The surface that this minibinder covers on tyrosine phosphatase-like protein N2, from Bracoviriform, consists of an exposed β-strand and the helices and loops around it. The binder lays a strand of its own alongside the target's and rests two helices nearby. All structures and binding effects described here come from computation, not experiment.

Target: MQGPMKNTVADFWKVVWQQHSHVIVMLTKIKEGGNEKCHQYWCPYEDNLLVTEEYTIKTLRVTVRPNYIRTFLEITDKTTQRSRKITHFQCLHWPEHSMPSDLAWFIDFIKMTNRVRKAVHEDILGRFQRVF

Starting binder: QSFYDFYGGKIYLDPKNGHIVFVLNVDDEDEAELKAMILEMLEAVLRNASKKQRKFVRAALKELEK

The predicted pose of the binder on its target:
């Protein structure tokens, strides 16, 4: 039997699915070294799956930038086999210094995540019009 | 428990790891609604930030409100 982290991960994805979310933004403490395991709610490596009781979460693409990682995910409901694309942003450099450049970057980062959310919304509307 | 409502969707707080995760679900907003969402995200960060991060977040709030 696995520890409580698996149950928490399953609950997280259930909320994401129920909310019909397409964008996730994560603020995390900076960790030195690459000793992070796939214990979080997603797998950080392309073509790998995280499996929960109700969903599978496949990592499709990982784009690394100096201050954030963008991960393109696909969540699939095991019962219905329906899938959704999710864009995940992990902020790598949670600011510990109050410098003007860090502040401006953080605001621009938040605005960037919202622009991606709007672009996904417009793509969904375009697909609907094409099929209908 | 770990999930809370806010204007832009849901916030997940992981006290063991100190992660703050925003699950965004607000569709179509004008500039005022976007600003309100960002302010709420920063307020959520303030509730869970270290002392050093609070100074940064308060500066961000002040800059955004200009």
């Amino acid at each position: 039997m696995q520890g409580p982290m698996k149950n928490t991960v399953a609950d997280f994805w259930k909320v994401v699915w129920q909310q019909h979310s397409h964008v996730i933004v994560m603020l995390t403490k900076i960790k030195e070294g690459g000793n992070e395991k796939c214990h979080q709610y997603w797998c950080p490596y392309e073509d790998n799956l995280l499996v929960t009781e109700e969903y599978t979460i496949k990592t499709l693409r990982v784009t690394v930038r100096p201050n954030y990682i963008r991960t393109f995910l696909e969540i699939t409901d095991k019962t219905t086999q329906r899938s959704r694309k999710i864009t995940h942003f992990q902020c790598l450099h949670w600011p510990e210094h109050s410098m003007p450049s860090d502040l401006a970057w953080f605001i621009d980062f938040i605005k960037m995540t919202n622009r991606v959310r709007k672009a996904v919304h417009e793509d969904i509307l375009g697909r609907f019009q094409r099929v209908f | 428990q770990s999930f809370y409502d806010f204007y832009g969707g849901k916030i997940y707080l992981d006290p063991k790891n100190g992660h703050i995760v925003f699950v965004l679900n607000v569709d179509d907003e004008d500039e005022a609604e976007l600003k309100a969402m960002i302010l709420e995200m920063l307020e959520a960060v303030l509730r869970n930030a270290s002392k050093k991060q609070r100074k940064f977040v308060r500066a961000a709030l002040k800059e955004l409100e200009k």

Each candidate carries one or more binder mutations and is compared with the template, the best design up to that point.

The first candidate, L24P with K52L, is expected to hurt binding. Binder Leu24 makes backbone hydrogen bonds to target Ser21 and Val23, while binder Lys52 only grazes target Glu96. The mutant cannot be placed reliably, perhaps because proline lacks the amide hydrogen used in strand pairing.

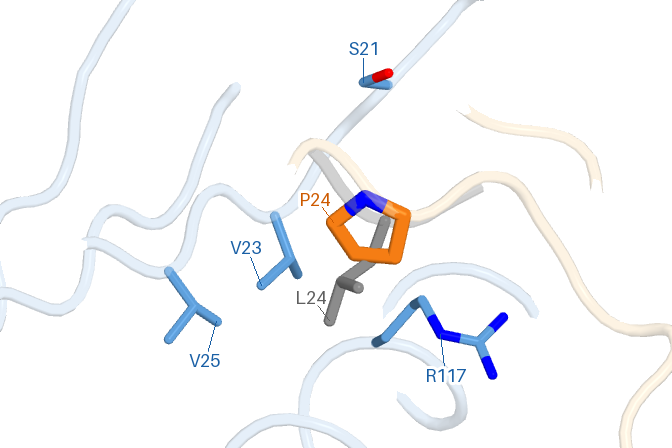
L24P near target Ser21, Val23, Val25 and Arg117, with the old side chain gray, the new one orange and the target's residues blue. Here and below, any dashes link polar atoms that lie close in one sampled model; the discussion ignores those that don't recur across predictions.

With F22L and M41I, the modelled interface deteriorates. In the template, Phe22 lies against target Val25 and Leu27, and Met41 against target Ile110. The replacements may fill these spaces less well, but the mutant's position is too uncertain to tell.

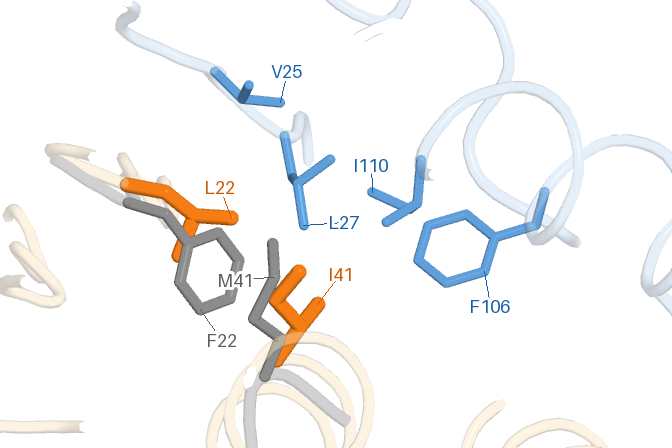
F22L and M41I with target Val25, Leu27, Phe106 and Ile110.

Combining L34F with Q53M is predicted to be damaging. Binder Leu34 touches target Asn114, and binder Gln53 touches target Trp94. No dependable complex emerges, so contacts cannot show which mutation is responsible.

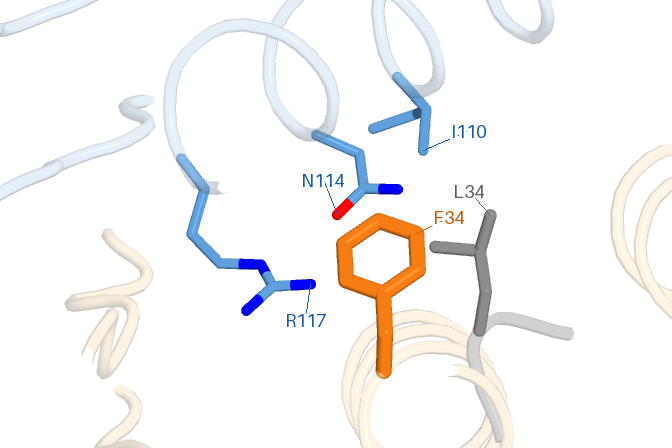
L34F with target Ile110, Asn114 and Arg117.

The pair L24T and I38V is expected to hurt. It shrinks the binder side chains that meet target Val23 and Ile110, respectively. Lost hydrophobic surface is a possible cause, although the binding mode is again unresolved.

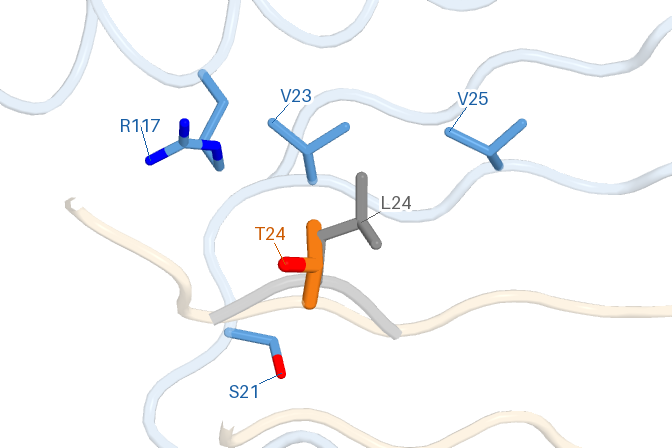
L24T with target Ser21, Val23, Val25 and Arg117.

F56M, alone, makes the modelled interface deteriorate. Binder Phe56 nestles among target Trp94, Pro95, Asp102, Leu103 and Phe106. The mutant has no trustworthy placement, which suggests that flexible methionine cannot replace a broad, rigid ring in this largely nonpolar pocket.

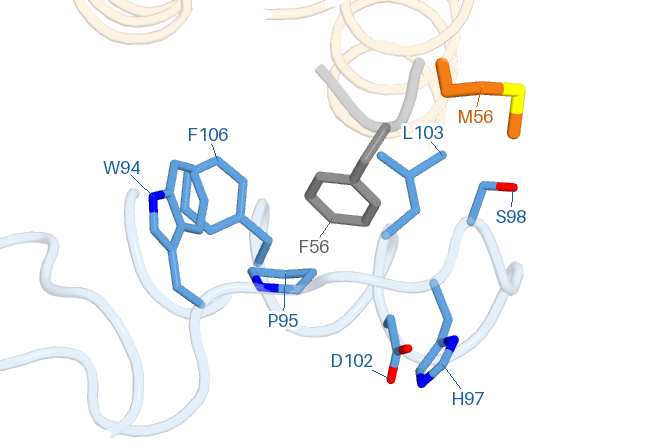
F56M laid onto the earlier design's pose, with target Trp94, Pro95, His97, Ser98, Asp102, Leu103 and Phe106.

V26D together with D27I is predicted to be advantageous. In this binder loop, the backbone hydrogen bond to target Arg117 passes from Val26 to Ile27, and Asp26 bonds to target His121, which the old Asp27 only brushed. Moving the carboxylate one place along seems to give it a better partner. This candidate becomes the template.

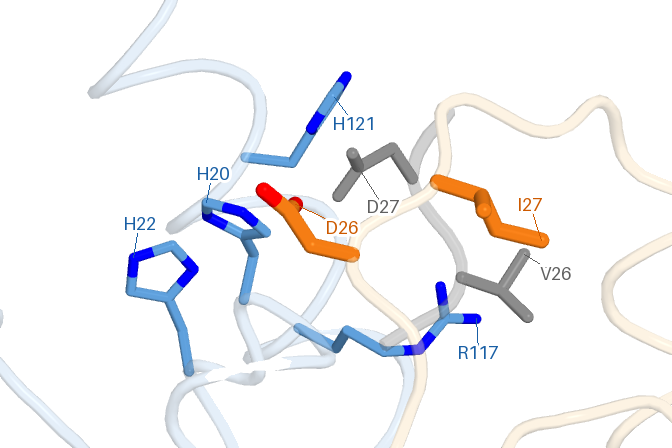
V26D and D27I, with the old binder laid onto the new pose, near target His20, His22, Arg117 and His121.

With Q53M by itself, the modelled interface improves. Where binder Gln53 met only target Trp94, methionine also reaches target Lys29 and Ile30, so a nonpolar side chain apparently suits this spot. The mutation is kept. It also casts suspicion on L34F in the earlier pairing, though the template has since changed.

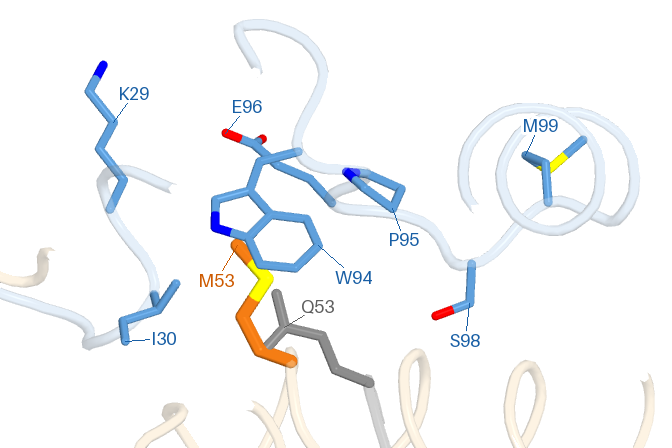
Q53M with target Lys29, Ile30, Trp94, Pro95, Glu96, Ser98 and Met99.

The strand mutations V21S and V23I are expected to help. Binder Ser21 gives up valine's contact with target Phe12, stays against target Met26 and Tyr41, and hydrogen-bonds to the latter. Binder Ile23 retains target Phe12 and Val16 and a backbone bond to target Gln19. The new hydroxyl, the extra bulk or both may contribute, and both mutations go forward.

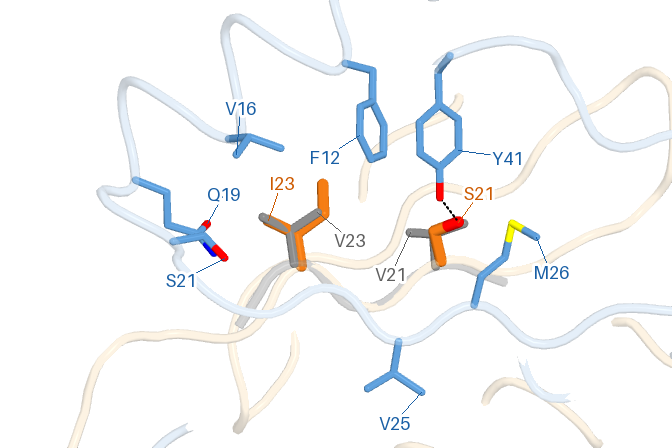
V23I and V21S with target Phe12, Val16, Gln19, Ser21, Val25, Met26 and Tyr41.

K16E, N17R and I38E are jointly predicted to be advantageous. Binder Glu38 preserves isoleucine's contact with target Ile110 while adding a salt bridge to target Lys111 and a hydrogen bond to target Asn114, a plausible fit for a half-polar site. In the binder's loop, Arg17 settles against target Cys38, which asparagine only skimmed, and Glu16 has no stable partner. Binder Gly18 also gains a backbone bond to target Lys29. The credit cannot be divided, and all three enter the template.

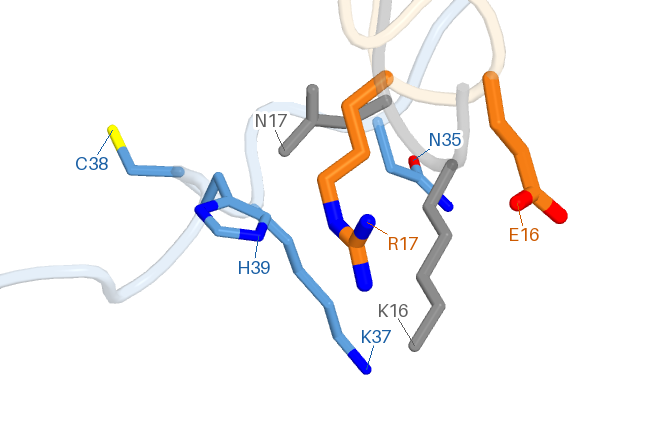
N17R and K16E with target Asn35, Lys37, Cys38 and His39.

With H19T, N25R and L34E, the modelled interface improves. Binder Glu34 trades leucine's contact with target Asn114 for a salt bridge to target Lys118. Binder Thr19 keeps target Thr28 but loses Met26 and Cys38, and binder Arg25 leans on target Gln19 without asparagine's hydrogen bonds. The charge pair may outweigh these losses, though it is not tested alone. The whole set is carried forward.

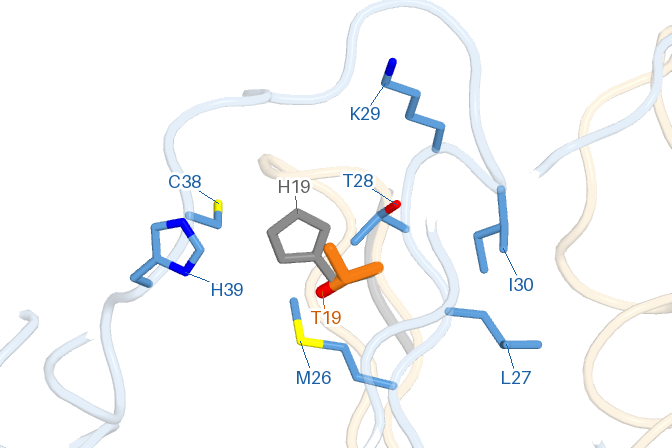
H19T with target Met26, Leu27, Thr28, Lys29, Ile30, Cys38 and His39.

A49M plus E63D is predicted to be severely damaging. Binder Met49 reaches target Pro95, whereas alanine scarcely met target Ile30, but the shorter Asp63 loses glutamate's contact with target Ile107. Binder Gly18 and Ile20 also lose their hold on target Ile30 and Leu27, so the added bulk may displace the strand.

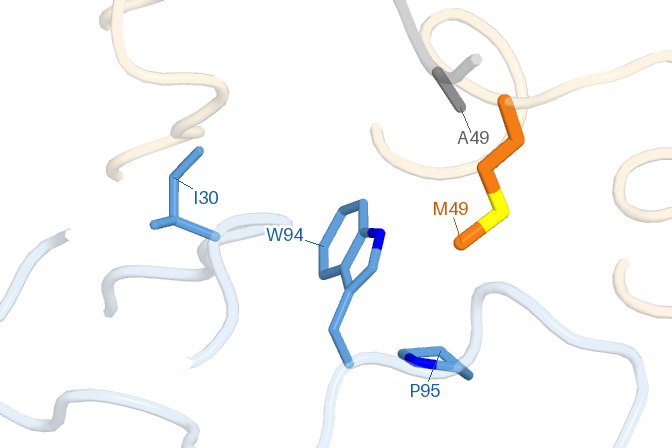
A49M with target Ile30, Trp94 and Pro95.

Under T19H, S21V and I23P, the modelled interface deteriorates sharply. The first two restore starting residues and their contacts with target Met26, at the cost of the hydrogen bond to target Tyr41. Binder Pro23 still touches target Phe12 and Val16 but loses the backbone bond to target Gln19. A proline within the pairing strand is the likeliest culprit, though the reversions may contribute.

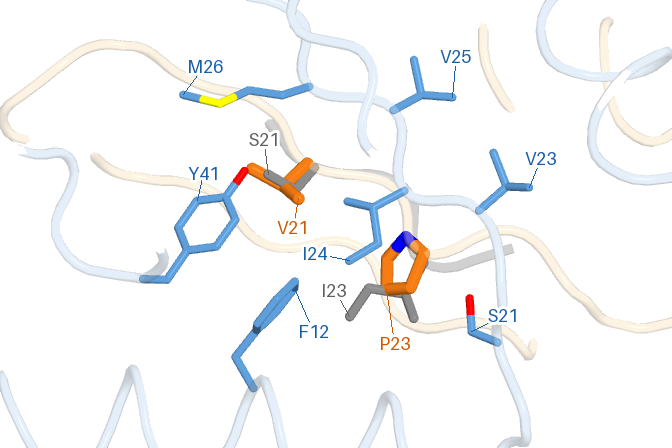
I23P and S21V with target Phe12, Ser21, Val23, Ile24, Val25, Met26 and Tyr41.

F22Y with E34Q is predicted to be tolerated, with essentially no change. Binder Tyr22 keeps the backbone bond to target Val25 and the contact with target Leu27, and its ring also meets Val25. Binder Gln34 replaces the salt bridge to target Lys118 with a hydrogen bond. Each seems to preserve its predecessor's role, and the template stays as it is.

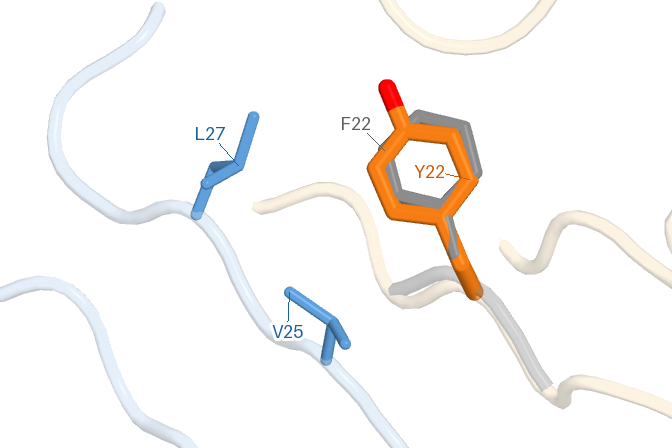
F22Y with target Val25 and Leu27.

F22I and A60M together are expected to hurt badly. Binder Ile22 remains paired with target Val25 but no longer reaches target Leu27. Binder Met60 adds target Ile107 to alanine's contact with target Phe106, yet binder Gly18 and Ile20 lose contacts along the strand. The missing ring, crowding by methionine or both could be responsible.

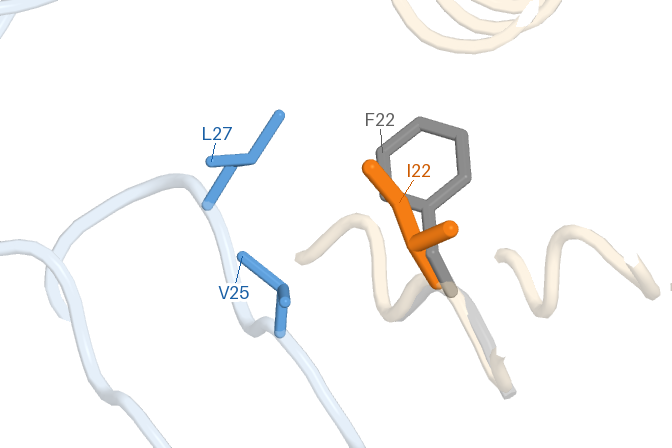
F22I with target Val25 and Leu27.

The loop mutations G9T and P15L are predicted to be highly damaging. Binder Gly9 hardly meets target Gln19, and threonine finds no lasting partner. Binder Leu15 engages target Lys31 more than proline did, while binder Ser50 loses that contact. These shifts do not explain so large an effect; glycine and proline may be needed to shape the binder's turns.

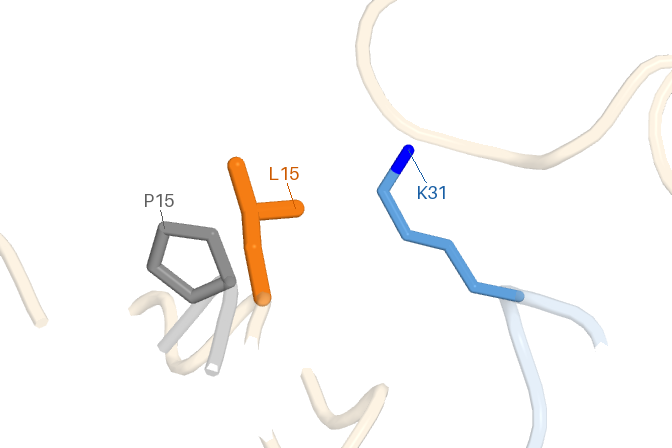
P15L with target Lys31.

With F22T and M53Q, the modelled interface deteriorates greatly. In the template, Phe22 covers target Leu27, and Met53 lies against target Ile30 and Trp94. The mutant cannot be positioned with confidence, plausibly because both hydrophobic side chains become polar at once.

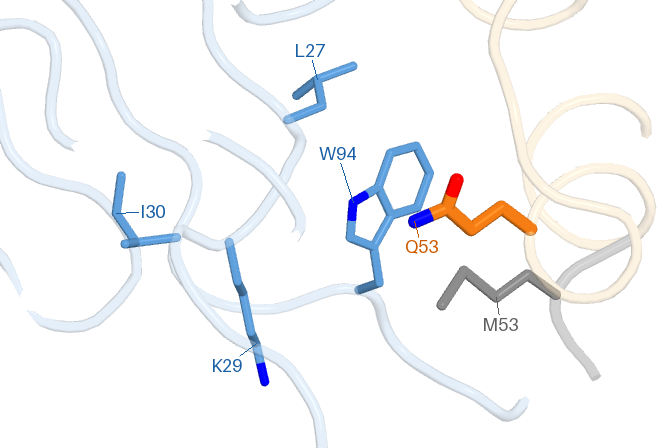
M53Q with target Leu27, Lys29, Ile30 and Trp94.

L24D, E38Q and A59G are expected to hurt substantially. Binder Asp24 adds hydrogen bonds to the backbone of target His22 and Val23, but puts a charge where leucine offered a nonpolar surface. Binder Gln38 loses the bonds to target Lys111 and Asn114, and binder Gly59 nearly loses touch with target Leu103. The new hydrogen bonds apparently cannot repay these costs.

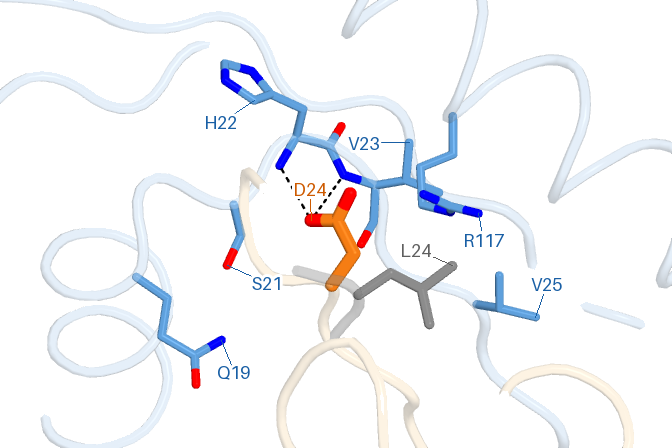
L24D with target Gln19, Ser21, His22, Val23, Val25 and Arg117.

L24V with D26S is predicted to be damaging. Binder Val24 keeps leucine's backbone bonds and its contacts with target Val23 and Arg117, but binder Ser26 loses aspartate's hydrogen bond to target His121. That loss is the most visible explanation, although valine's smaller size may also matter.

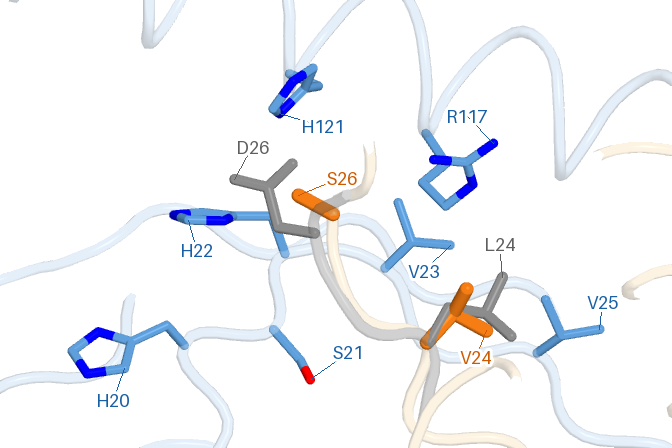
L24V and D26S with target His20, Ser21, His22, Val23, Val25, Arg117 and His121.

The best design overall is the candidate that introduced H19T, N25R and L34E, which also inherits K16E, N17R, V21S, V23I, V26D, D27I, I38E and Q53M. Its interface is modelled with confidence, and its predicted binding is far better than that of the starting design.

Final binder: QSFYDFYGGKIYLDPERGTISFILRDIDEDEAEEKAMELEMLEAVLRNASKKMRKFVRAALKELEK

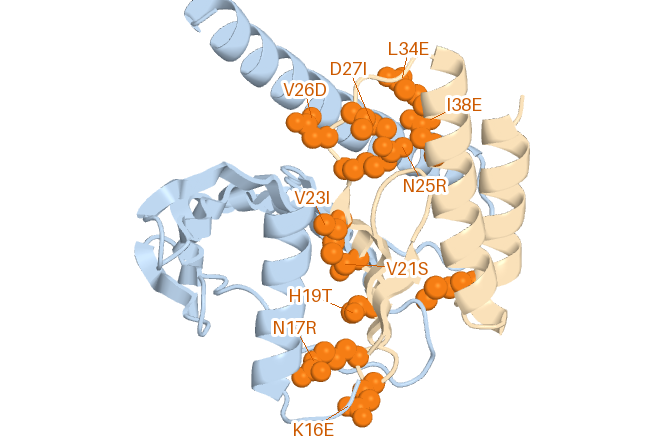
The whole final complex, with the target pale blue, the binder pale orange and side chains that differ from the start as orange spheres.

The predictions favor a binder whose strand, from Gly18 to Leu24, pairs backbone to backbone with the target's. Along it, they favor a small hydrogen-bonding residue at binder position 21 for target Tyr41, an aromatic ring at 22 over target Leu27, isoleucine at 23 against target Phe12 and Val16, and leucine at 24 against target Val23. Around target Trp94, the preferred binder residues are hydrophobic: methionine at 53 and phenylalanine at 56, the only positions mutated singly. On the polar flank, the modelled interface is best with aspartate at binder position 26 for target His121, glutamate at 38 for target Lys111 and Asn114, and glutamate or possibly glutamine at 34 for target Lys118.

The changes to avoid, judging mostly from combined mutations, are proline in the pairing strand, loss of the rings at binder positions 22 and 56, and replacement of the binder's Gly9 and Pro15. Extra bulk at binder Ala49 or Ala60 is also suspect, since both candidates that carry it gain a contact and are still predicted to bind much worse.